Mutations in a minibinder against a bacterial CheW-like protein

The target was a bacterial CheW-like domain-containing protein. Its binding site lay mostly on strands and combined a hydrophobic patch with several arginines.

Target sequence: MEKRNMESKEERQILVFRLGSEELGLDISCVREVLRPQEICPLPKAPQFVEGVINLRGQIVALIDLRKKLHAKAIEDEPRRIIVCKVNQFIVGFTVNSLKGIIALSRKEIKPPPEVMEGQREAEVLSGIASVGGRMIPILNVEHLLTKKEAGDLAAVEP

Starting 82-residue binder: GPSREQVEEIIEEIYREFQELQKVLAKFNPSKLFDNFKDYVSAIIKRLGVTADQLLEVLQSLDEDRYDRKFRIALKVALDLQ

Initially, binder helix 4 laid Ile73 and Val77 on the patch, which included target Leu15, Ile28, Val31 and Ile102, while helix 2 added Phe34. Binder Asp53, Glu64 and Asp80 formed salt bridges with target arginines. All structures and outcomes here were predicted by computation, and none was measured experimentally.

1. Valine in place of binder Lys27 and tyrosine in place of Phe34 gave a design inferior to the start by the score. Phe34 had rested against target Gly101 and Ile102, whereas Lys27 had only grazed the target. An added hydroxyl may have suited that nonpolar contact poorly, but no reliable pose emerged.

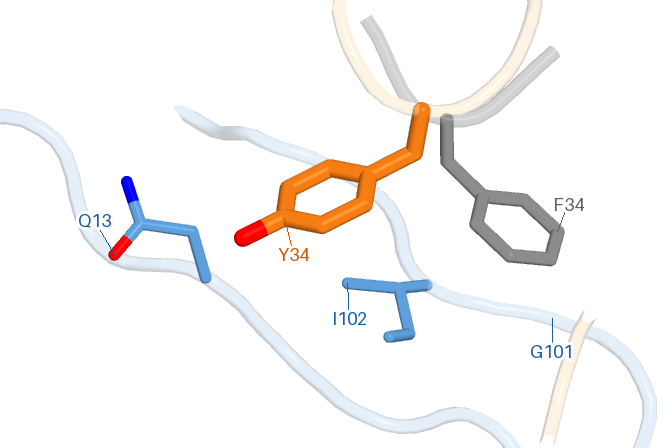
Tyrosine in place of Phe34 near target Gln13, Gly101 and Ile102, with the old side chain gray, the new orange and target residues blue. Throughout, dashed lines are the polar contacts of just the one model drawn; the discussion ignores those that don't recur across predictions.

2. Glycine in place of Ala26 was superior by the score and made the new incumbent. This helix 1 alanine had brushed target Arg4, and glycine made no lasting contact, so the contacts did not explain the gain.

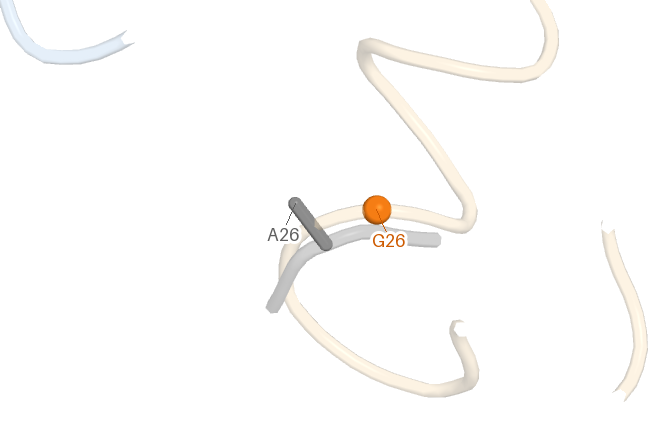
Glycine in place of Ala26, with no target residue close enough to draw.

3. With glutamine in place of Glu64 and aspartate in place of Ala74, the design was about level with the incumbent, which stayed. Loop residue 64 lost its salt bridge to target Arg57 but also its repulsion from target Glu33, perhaps an even trade. Binder Asp74 lay against target Ile102.

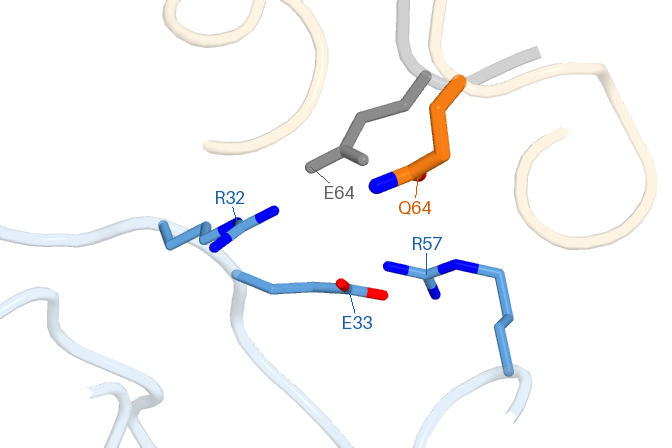
Glutamine in place of Glu64, near target Arg32, Glu33 and Arg57.

4. Aspartate in place of Glu64, with glutamate in place of Arg72, proved far inferior by the score. The binder could not be placed reliably. The shorter acid might have reached target Arg57 poorly, or the charge reversal might have hurt, although Arg72 had only skimmed target Arg32.

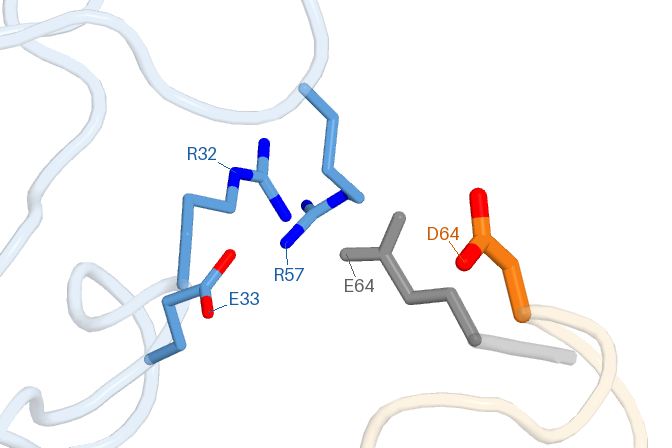
Aspartate in place of Glu64, near target Arg32, Glu33 and Arg57.

5. Tyrosine in place of Arg72 and glycine in place of Val77 were together far inferior by the score. Val77 had covered target Leu15, Leu99, Gly101 and Ile102. Glycine, lacking a side chain, probably removed that packing and loosened helix 4, though the pose was uncertain and tyrosine may have contributed.

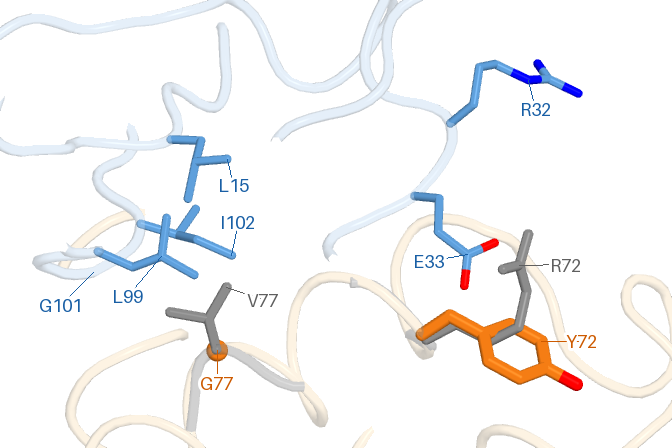
Glycine in place of Val77 and tyrosine in place of Arg72, laid onto the earlier pose near target Leu15, Arg32 and Ile102.

6. This trial put asparagine in place of Glu64 and lysine in place of Arg72, and was inferior by the score. A hydrogen bond replaced the salt bridge to target Arg57, and Lys72 found no stable partner. New contacts between binder Lys76 and target Val34 apparently did not compensate.

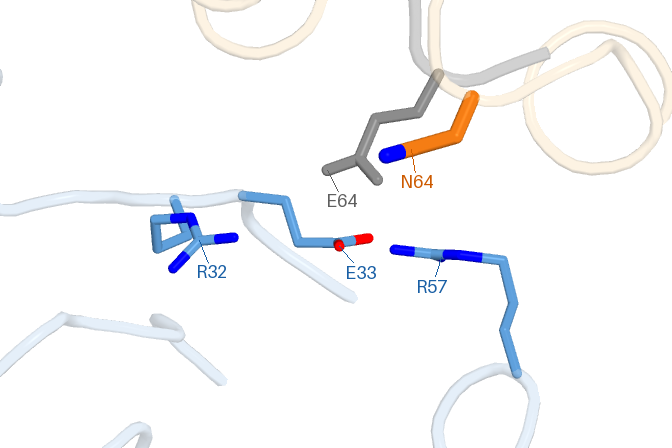
Asparagine in place of Glu64, near target Arg32, Glu33 and Arg57.

7. Asparagine in place of Asp53 and isoleucine in place of Leu81 left the design inferior by the score. Residue 53's salt bridge to target Arg36 became a hydrogen bond, and isoleucine, branching nearer the backbone, only grazed target Lys100 where leucine had packed. Either loss could have mattered.

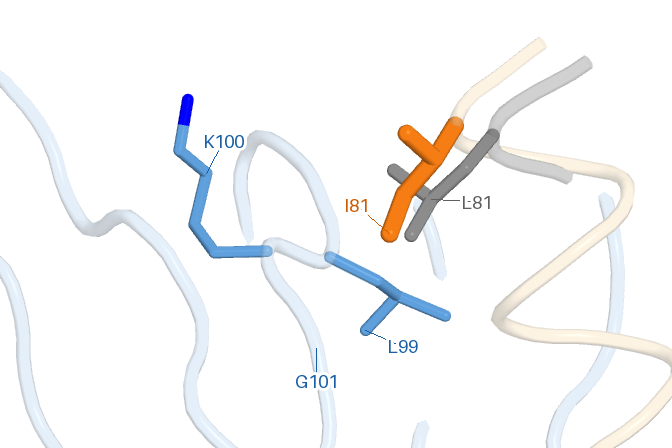
Isoleucine in place of Leu81, near target Leu99, Lys100 and Gly101.

8. Alanine in place of Gly26, with glutamine in place of Ala74, was inferior by the score. Gln74 leaned on target Ile102, and binder Arg72 gained a salt bridge to target Glu33. Ala26 made no steady contact, but undoing the earlier glycine mutation may have outweighed these additions.

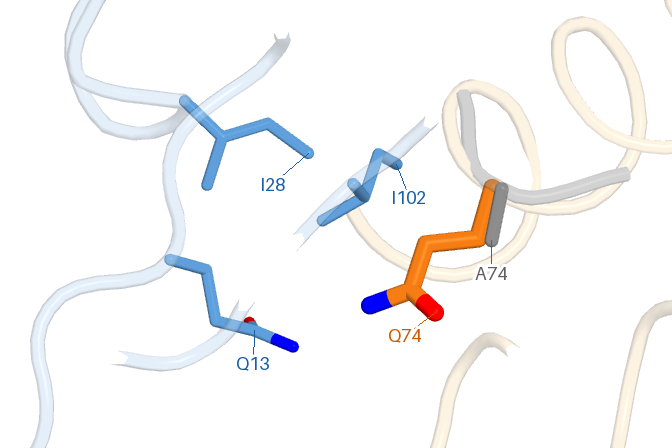
Glutamine in place of Ala74, near target Gln13, Ile28 and Ile102.

9. With asparagine in place of Phe34 and arginine in place of Glu64, the result was far inferior by the score. No dependable pose remained. Losing the ring against target Ile102 and turning target Arg57's acidic partner positive were both plausible causes.

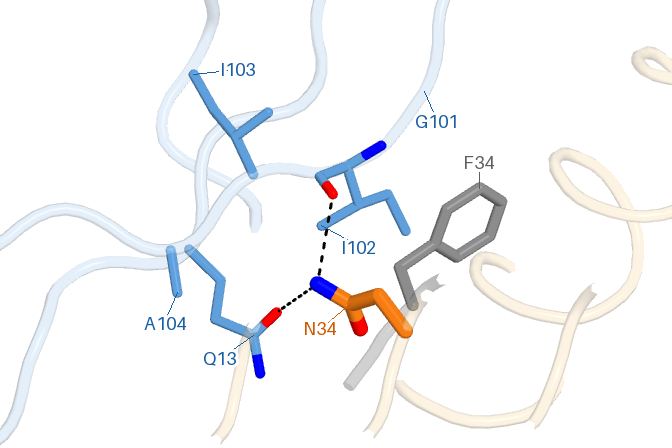
Asparagine in place of Phe34, near target Gly101, Ile102 and Ala104.

10. Methionine in place of Arg69 and glutamate in place of Arg72 made the binder far inferior by the score. Arg69 had donated hydrogen bonds to the backbone of target Ile28, Ser29 and Val31, which methionine's side chain cannot do. The pose was unresolved, however, and Glu72 had also featured in trial 4's large drop.

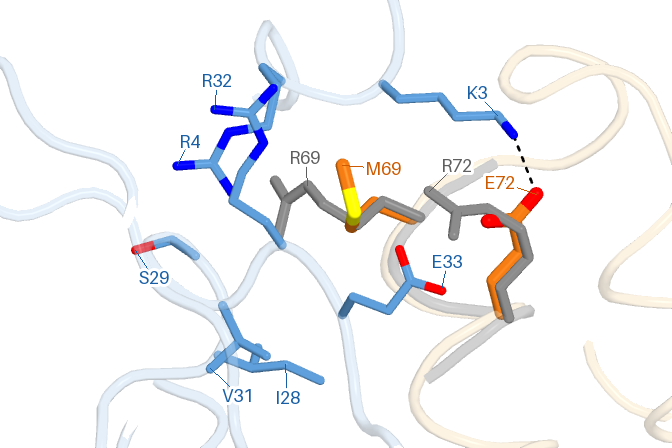
Methionine in place of Arg69 and glutamate in place of Arg72, near target Ile28, Ser29, Val31 and Arg32.

11. Glutamate in place of both Ser31 and Lys70 was inferior by the score. Residue 31 still hardly reached target Ala104, while residue 70 went from brushing target Gln13 to packing and hydrogen bonding with it. These contacts left the decline unexplained.

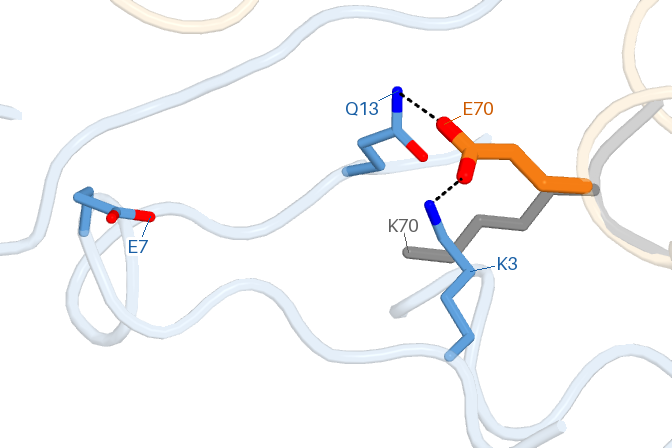
Glutamate in place of Lys70, near target Lys3, Glu7 and Gln13.

12. Valine in place of Leu33 came with aspartate in place of Ile73, and by the score the pair was far inferior. Leu33 had merely grazed target Gln13, but Ile73 had nestled against target Ile28 and Val31. Burying a charge there was probably costly, though no trustworthy pose was available.

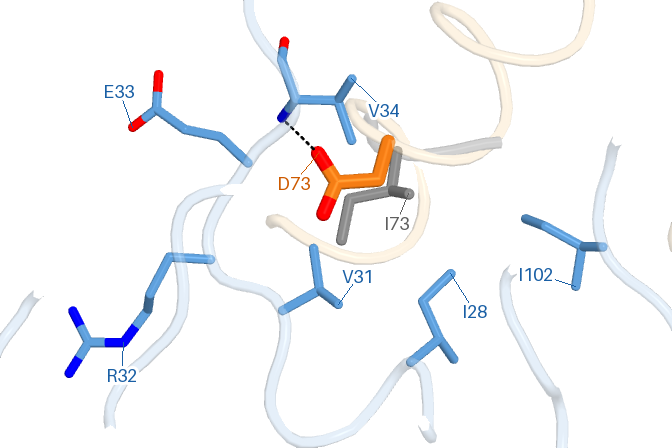
Aspartate in place of Ile73, near target Ile28, Val31 and Glu33.

13. Asparagine in place of Phe28 and glutamate in place of Gln60 were far superior by the score, and both entered the incumbent. Neither original residue had held a steady target contact, nor did Asn28. Glu60, on helix 3, formed a salt bridge with target Arg36, and binder Lys76 gained a hydrogen bond to the backbone of target Val34. The charge pair was a plausible contributor, but the mutations were not tested separately.

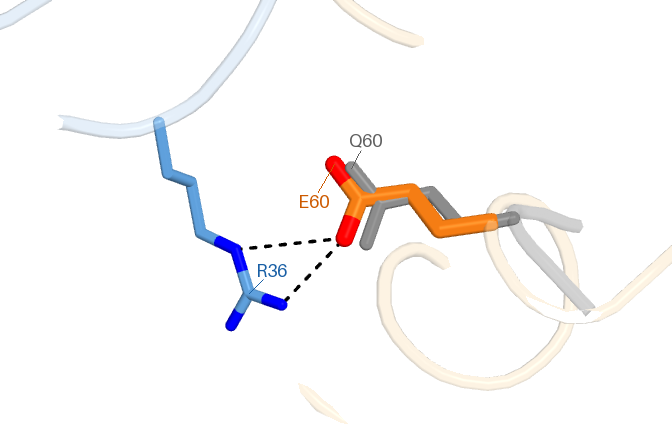
Glutamate in place of Gln60, near target Arg36.

14. Asparagine in place of Asp80 was inferior to the new incumbent by the score. The amide kept the packing against target Arg81 and Leu99 but reduced the Arg81 salt bridge to a hydrogen bond, and binder Val77 lost contact with target Leu99. Since the side chains are similar in size, this single mutation suggested that the charge mattered.

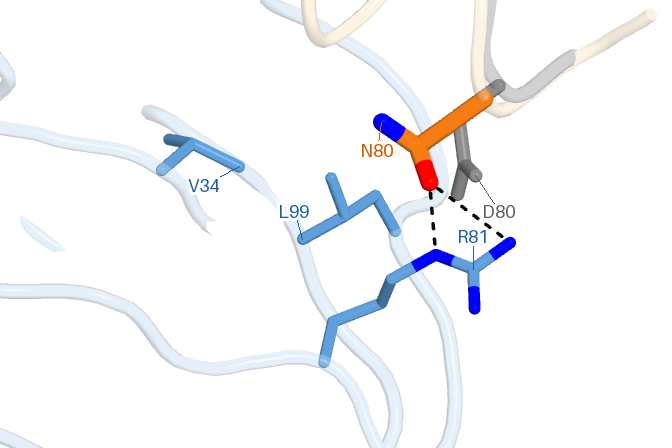
Asparagine in place of Asp80, near target Val34, Arg81 and Leu99.

15. Serine in place of Leu56 and tyrosine in place of Ala74 proved superior by the score, and both were carried forward. Serine still lay against target Arg36. Where alanine had scarcely reached target Ile102, tyrosine packed against it and hydrogen bonded to target Gln13. The ring may have filled spare room, though serine's share was unknown.

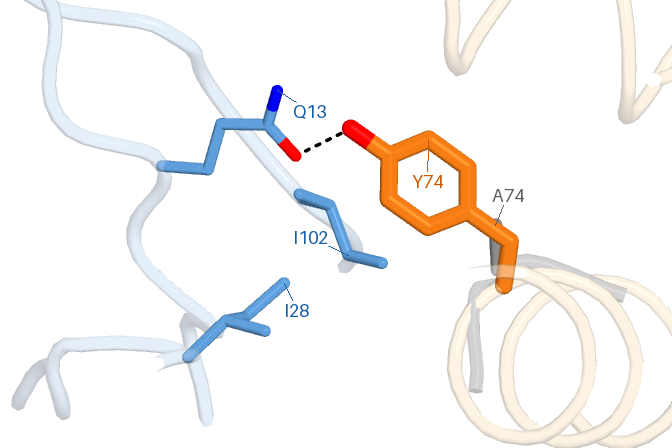
Tyrosine in place of Ala74, near target Gln13, Ile28 and Ile102.

16. Phenylalanine in place of Tyr74 roughly tied with the incumbent, so tyrosine stayed. The ring lost its hydrogen bond but packed against target Gln13 and Ile102, suggesting that the hydroxyl added little to predicted binding.

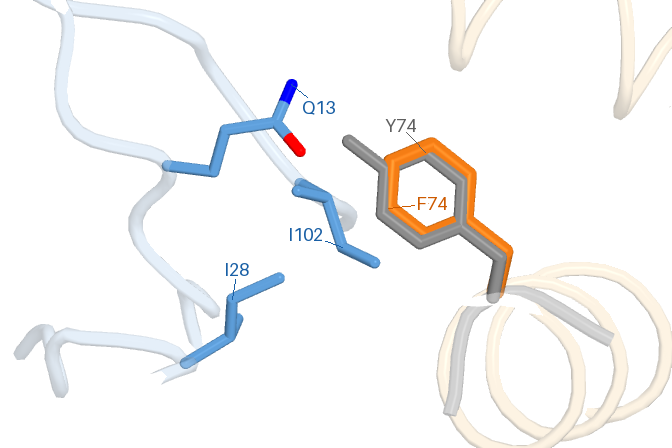
Phenylalanine in place of Tyr74, near target Gln13, Ile28 and Ile102.

17. Valine in place of Phe34 and leucine in place of Glu60 were inferior by the score. The smaller valine kept target Ile102 but lost Gly101. Leucine still touched target Leu35 but gave up the salt bridge and backbone hydrogen bond to target Arg36. Either loss may have outweighed gains elsewhere, including a salt bridge from binder Arg72 to target Glu33.

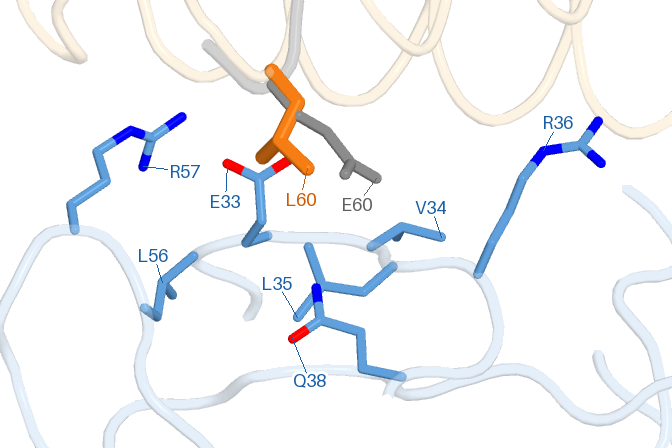
Leucine in place of Glu60, near target Leu35, Arg36 and Arg57.

The best design came from trial 15 and carried Gly26, Asn28, Ser56, Glu60 and Tyr74. It was far superior to the start by the score, with a confidently predicted interface.

Final sequence: GPSREQVEEIIEEIYREFQELQKVLGKNNPSKLFDNFKDYVSAIIKRLGVTADQLSEVLESLDEDRYDRKFRIYLKVALDLQ

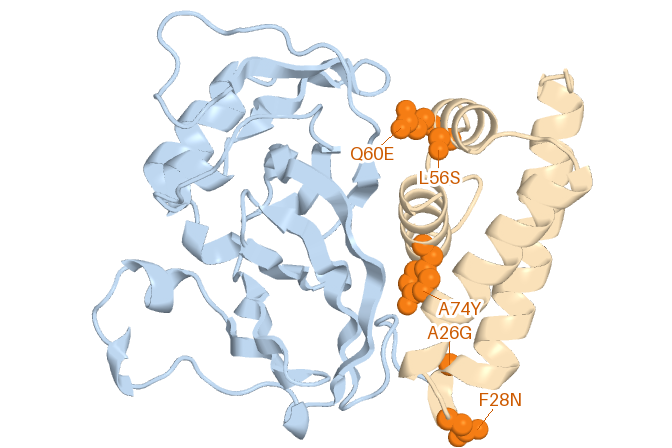
The final complex, with the target pale blue, the binder pale orange and side chains that differ from the start as orange spheres.

The predictions favored a hydrophobic center: binder Phe34 and Val77 over target Gly101 and Ile102, binder Ile73 against target Ile28 and Val31, and either tyrosine or phenylalanine at position 74. Around it, they favored acids at binder positions 60, 64 and 80, facing target Arg36, Arg57 and Arg81 respectively, with the clearest evidence for Asp80 and the weakest for Glu64. Binder Arg69 and Lys76 supplied hydrogen bonds to the target backbone, and glycine was preferred to alanine at binder position 26 for no evident reason.

The changes to avoid, inferred mostly from paired mutations, were shrinking the central hydrophobic residues or making them polar, removing the acids facing target Arg36 and Arg81, and replacing binder Arg69 or Arg72.